The binder covers a mixed surface on a GyrI-like small molecule binding domain-containing protein, where helices present nonpolar side chains beside strands and loops bearing charged ones. The binder is a nanobody (VHH), and residues are numbered sequentially along each chain, not by an antibody scheme. However plausible, the structures and binding effects described here are computed, not measured.

Target sequence: MPKREFLKLFRELYQPPAEPVMVDMPAMNFIMIDGSGDPETDPWHQQVVEAIYAVGYSIKFILKERSEDLDFVMPPLEGLWWAEDMTSFTEAEREDWQWTMMLMIPEPVDDEIYLEGHRKACAKKCLVAADLMRFEKFEEGLCAQIMHRGPYAEEGPTIERLHAFIAEQGRRPRGKHHEAYLSDPRRTKPGNMKTVLRQPVE

Starting binder: EVQLVESGGGLVQPGGSLTLSCAASGFTVSKLIVAWYRQAPGKKRELVAYIIGKRRIYYMKSVKGRFTISRDNAKNSVYLQMNSLRAEDTAVYYCAAVDYKKNKLYWGQGTLVTVSS

Each candidate is made from, and compared with, the incumbent, meaning the best design so far.

## Candidate 1: R56N and Y100K

R56N with Y100K yields a binder predicted to grip the target less firmly than the starting design, which stays the incumbent. Originally, binder R56 in CDR2 lies against target W82 and forms a salt bridge with D34. Binder Y100 in CDR3 covers target D42, P43, W44 and Q47, hydrogen bonding to D42. The variant cannot be placed reliably, and the two effects cannot be separated.

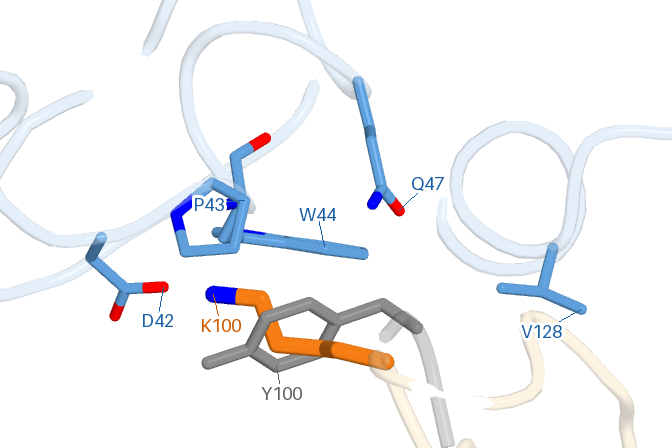
Y100K, laid onto the earlier design's pose, is shown with the old side chain gray, the new one orange, and target D42, P43, W44, Q47 and V128 blue. Only one of the repeated predictions is pictured each time, with dashes for its possible hydrogen bonds; only those that persist from model to model count as bonds in the text.

## Candidate 2: R56L and V98I

When R56L and V98I are applied, binding is predicted to strengthen, and both are carried forward. Binder L56 gives up the salt bridge to target D34 but keeps touching D34 and W82, adds G35 and Q98, and removes a positive charge near R134. Binder I98 reaches target W44 and L132 as well as V128, which valine already met. Fuller packing and less repulsion may outweigh the losses, which include binder R55's salt bridge to target D85.

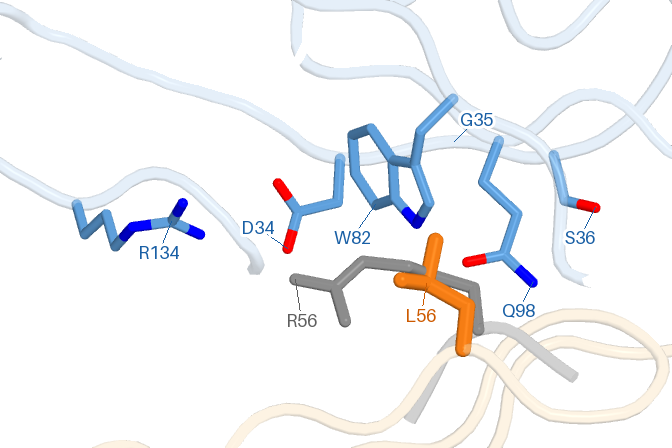
R56L is shown with target D34, G35, W82, Q98 and R134.

## Candidate 3: Y50E

Introducing Y50E greatly decreases predicted affinity, so the incumbent stands. Binder Y50 in CDR2 hydrogen bonds to target D34 and R134 and rests against D34 and L132. No dependable pose emerges for the variant, but glutamate would remove the ring and plausibly repel target D34.

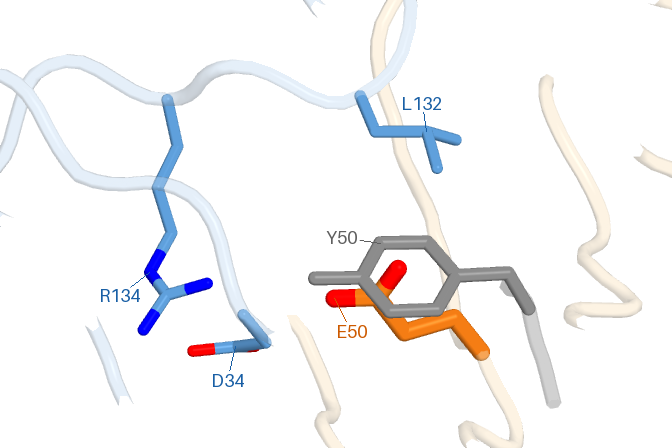
Y50E is shown with target D34, L132 and R134.

## Candidate 4: I52V and Y100F

The effect of I52V with Y100F is a sharp fall in computed affinity, and neither is kept. Valine shortens binder I52, a CDR2 contact with target D34, while phenylalanine lacks the hydroxyl that binder Y100 offers target D42. With no trustworthy model of the complex, either or both could be responsible.

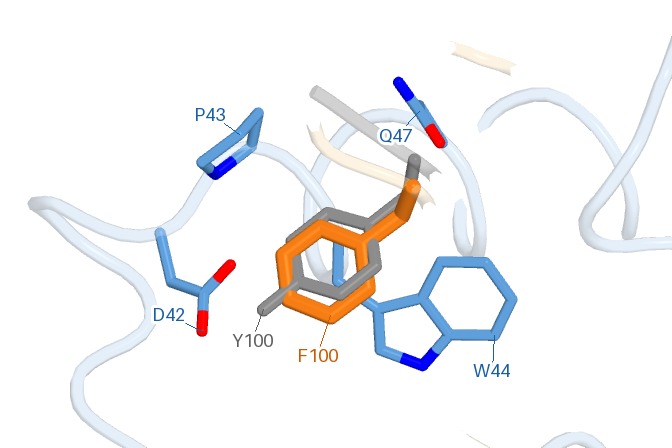
Y100F is shown with target D42, P43, W44 and Q47.

## Candidate 5: Y58R and I98W

Next to the incumbent, the Y58R and I98W variant is predicted to bind about equally well, and it is not adopted. Binder R58 in CDR2 still lies against target R134 and gains a salt bridge to D34, but brings its charge near target R134 and K176. Binder W98 trades target W44 for D131, keeping V128 and L132. Binder Y50 also loses its hydrogen bond to target R134, so gains and losses may cancel.

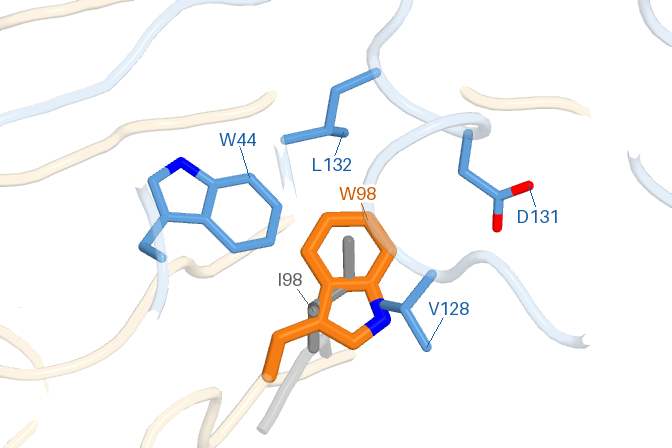
I98W is shown with target W44, V128, D131 and L132.

## Candidate 6: Y50V and R55N

Y50V with R55N yields a binder expected to hold the target less firmly than the incumbent, which stays. Binder V50 retains contact with target L132 but loses D34 and R134. Binder R55 in CDR2, which pairs with target E84 in the incumbent, becomes an asparagine making only a hydrogen bond there. Either loss of polar contact could account for the decline.

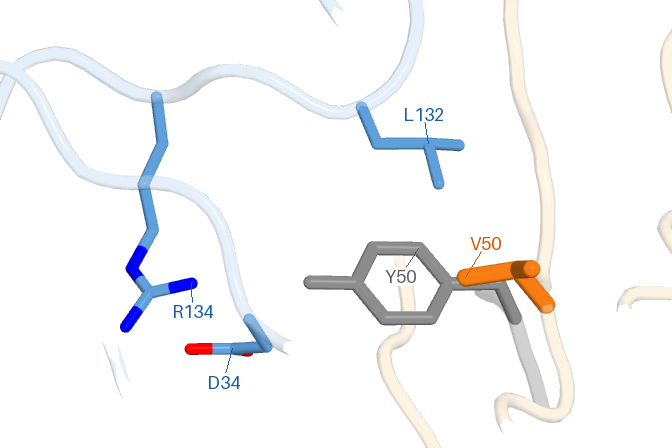
Y50V is shown with target D34, L132 and R134.

## Candidate 7: N103G

When N103G is applied, modelled binding stays about the same, and the incumbent is retained. Binder N103 in CDR3 only grazes target C126 and V128, as does glycine, suggesting that this side chain contributes little. The salt bridge from binder R55 to target E84 also disappears without evident cost.

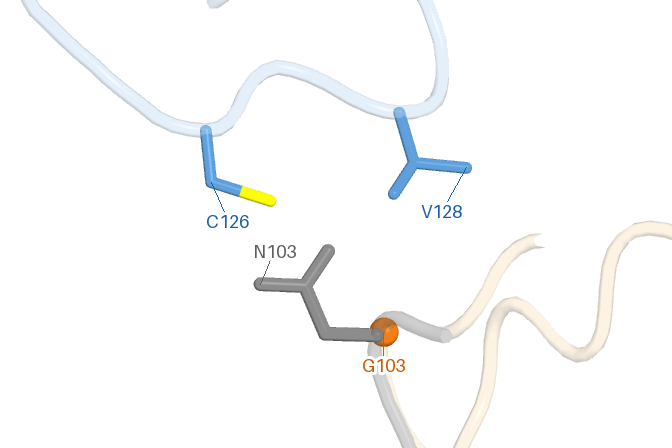
N103G is shown with target C126 and V128.

## Candidate 8: Y50R

Introducing Y50R leaves predicted affinity essentially unchanged, and tyrosine stays. Binder R50 preserves the packing against target D34 and L132 and replaces tyrosine's hydrogen bonds with a salt bridge to D34. That attraction may be offset by the like charge of nearby target R134.

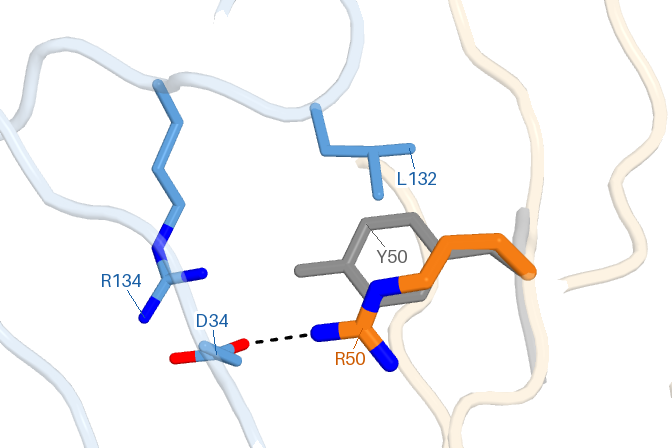
Y50R is shown with target D34, L132 and R134.

## Candidate 9: K101Y

The effect of K101Y is to raise computed affinity, making this candidate the incumbent. Binder K101 in CDR3 scarcely reaches target P43, whereas tyrosine settles against it. Binder I52 also gains contact with target G35. Aromatic rings often pack favorably against proline, which is a likely source of the gain.

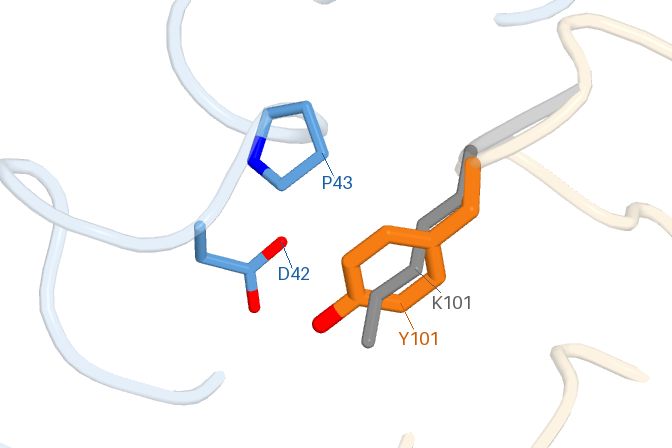
K101Y is shown with target D42 and P43.

## Candidate 10: I98F

Next to the incumbent, the I98F variant is expected to bind about as well, so isoleucine remains. Binder F98 keeps the contacts with target W44, V128 and L132 and adds D131. This largely nonpolar patch appears to accept extra bulk without rewarding it.

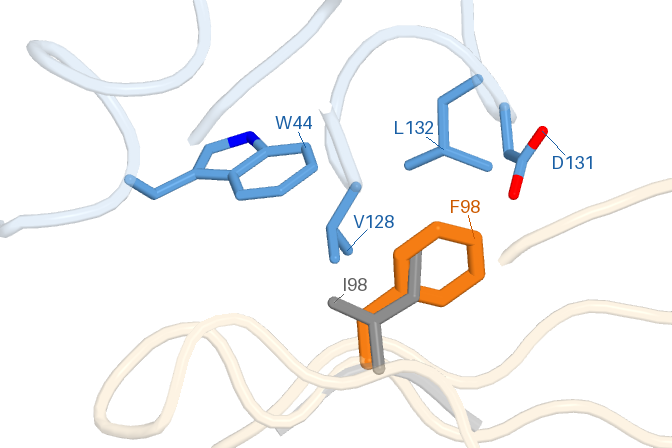
I98F is shown with target W44, V128, D131 and L132.

## Candidate 11: Y50W

Y50W yields a binder predicted to grip far less firmly than the incumbent, and it is set aside. Binder Y50 links target D34 and R134 through its hydroxyl. Tryptophan lacks that group and may be too broad for the space beside target L132, although its placement is too uncertain to confirm this.

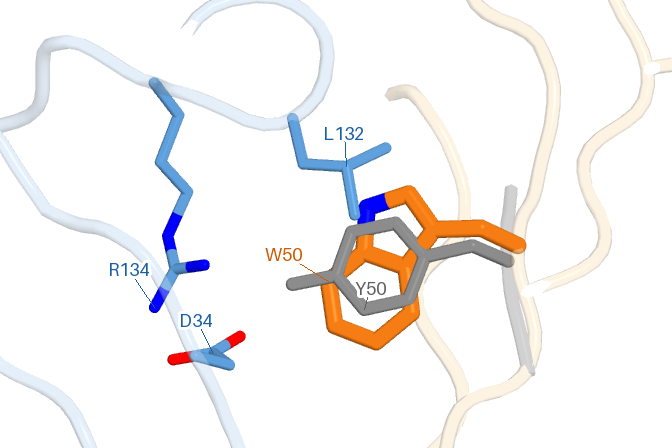
Y50W is shown with target D34, L132 and R134.

## Candidate 12: L56R

When L56R is applied, binding is predicted to weaken greatly, so leucine stays. Binder R56 regains its salt bridge to target D34 but loses G35 and Q98 and again approaches R134. Binder I98 and L105 lose target W44 and D131, respectively. This reversion isolates position 56 and suggests that leucine's fit is worth more than a salt bridge made beside a like charge.

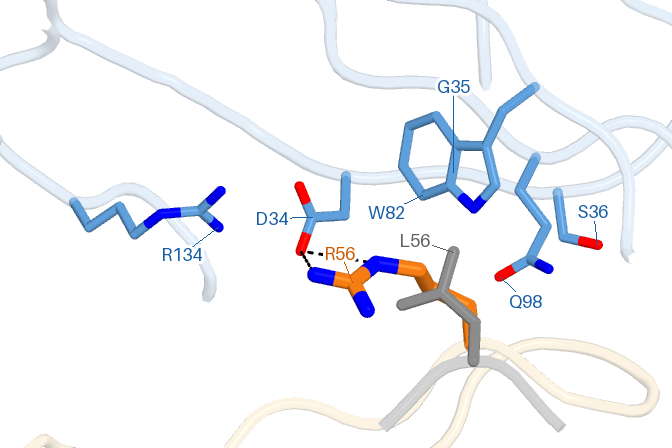
L56R is shown with target D34, G35, W82, Q98 and R134.

## Candidate 13: Y50F

Introducing Y50F decreases predicted affinity, and the incumbent stands. Binder F50 still meets target L132 but loses the packing on D34 and the hydrogen bonds to D34 and R134. Binder L56 also parts from target Q98. Because only the hydroxyl is removed, its bonds probably account for part of tyrosine's value.

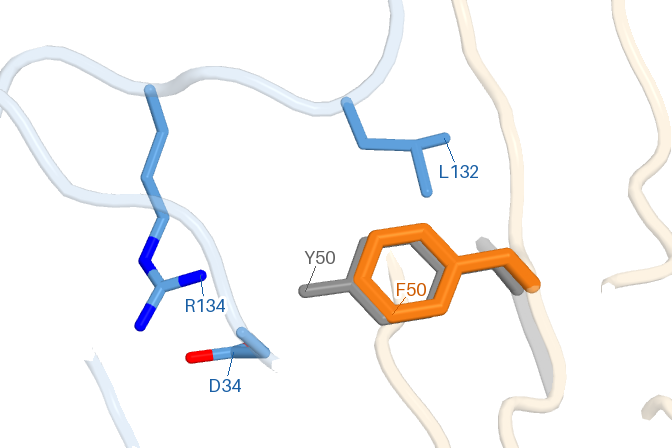
Y50F is shown with target D34, L132 and R134.

## Candidate 14: Y100K

The effect of Y100K alone is to raise computed affinity, and it is carried forward. In the incumbent, binder Y100 no longer hydrogen bonds to target D42. Lysine keeps the packing on target D42, P43 and W44 and the backbone hydrogen bond to Q47, and adds a salt bridge to D42 that probably explains the gain. The decline in candidate 1 may therefore reflect R56N or the different surrounding sequence.

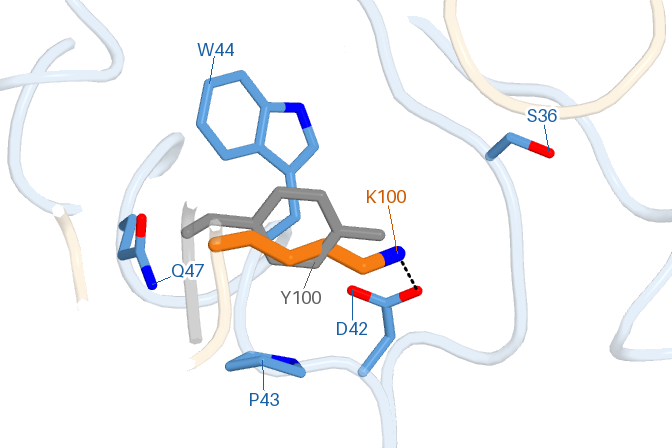
Y100K is shown with target D42, P43, W44 and Q47.

## Candidate 15: I98H and K104P

Next to the incumbent, the I98H and K104P variant is predicted to bind far worse, and it is dropped. Histidine brings polarity where binder I98 meets target W44, V128 and L132. Binder K104 merely brushes target V128, but proline there could distort CDR3. The complex is not modelled reliably, and neither explanation can be singled out.

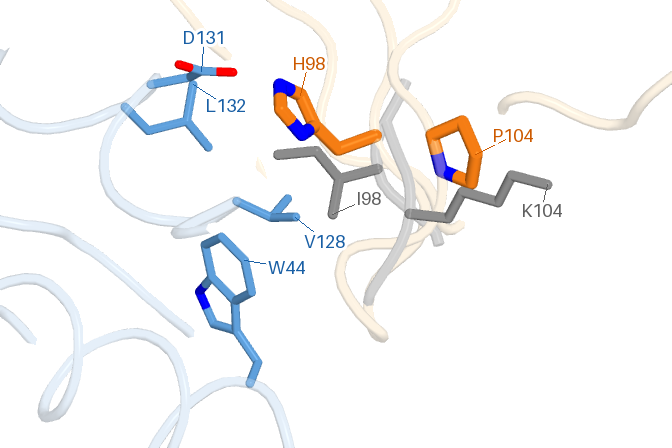
I98H and K104P are shown with target W44, V128, D131 and L132.

## Candidate 16: Y101K

Y101K yields a binder expected to hold the target far less firmly than the incumbent, so tyrosine is kept. The reversion removes the binder ring that lies on target P43 and puts a second lysine beside binder K100. No reliable pose shows the consequences, but the direction agrees with candidate 9.

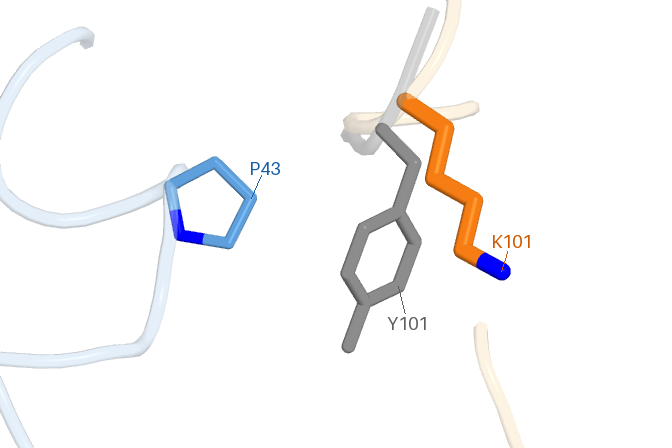
Y101K, laid onto the earlier design's pose, is shown with target P43.

## Candidate 17: K100Y and L105P

When K100Y and L105P are applied, modelled binding weakens, and neither is adopted. Binder Y100 makes a hydrogen bond to target D42 in place of the salt bridge. Binder P105 in CDR3 touches target V128 as leucine did, while binder I98 loses target W44. Candidate 14 suggests that removing the lysine contributes, and proline's share is unknown.

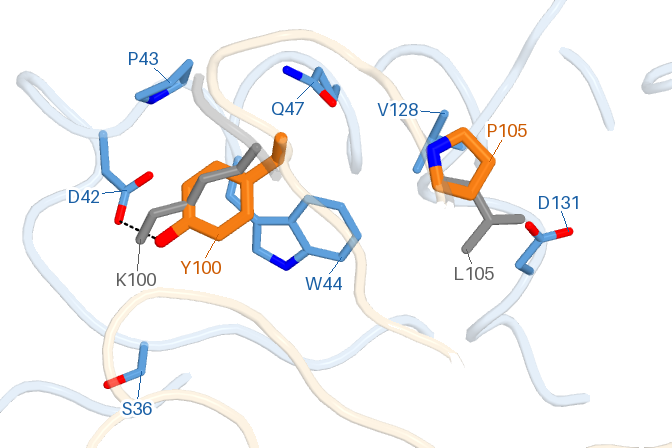
K100Y and L105P are shown with target D42, P43, W44, Q47, V128 and D131.

## The resulting design

The best design overall is candidate 14, which carries R56L, V98I, Y100K and K101Y. It is predicted to bind far better than the starting design, with moderate confidence in the modelled interface.

Final binder: EVQLVESGGGLVQPGGSLTLSCAASGFTVSKLIVAWYRQAPGKKRELVAYIIGKRLIYYMKSVKGRFTISRDNAKNSVYLQMNSLRAEDTAVYYCAAIDKYKNKLYWGQGTLVTVSS

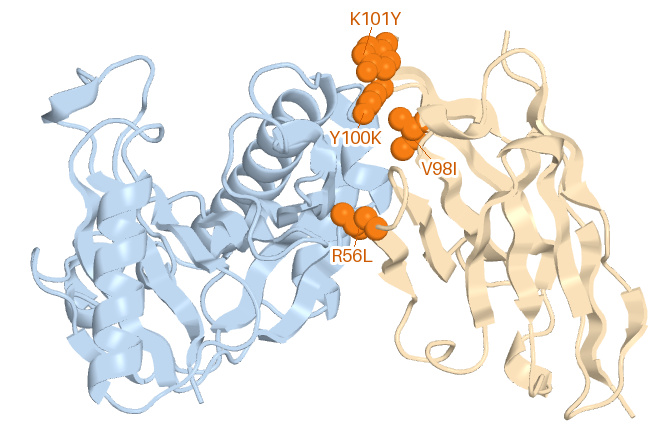
The whole final complex is shown with the target pale blue, the binder pale orange, and side chains that differ from the start as orange spheres.

## What the target favors

At the target's strands, the predictions favor CDR2 side chains that accommodate the neighboring opposite charges of target D34 and R134. Binder position 50 is well served by tyrosine, which hydrogen bonds to both while resting on target L132, and only arginine matches it among the replacements tried. Binder position 56 favors a neutral, nonpolar leucine against target D34, G35 and Q98.

Around the helices, the predictions favor lysine at binder position 100, pairing with target D42, and tyrosine at binder position 101, lying on target P43. Binder position 98 appears to suit a hydrophobic residue such as isoleucine or phenylalanine against target W44, V128 and L132, although V98I is never tested alone. Binder position 103 seems to matter little.

The predictions argue against glutamate, tryptophan or phenylalanine at binder position 50, arginine at 56 and lysine at 101. Valine at 50, histidine at 98 and proline at 104 or 105 also warrant caution, though each is seen only alongside another replacement.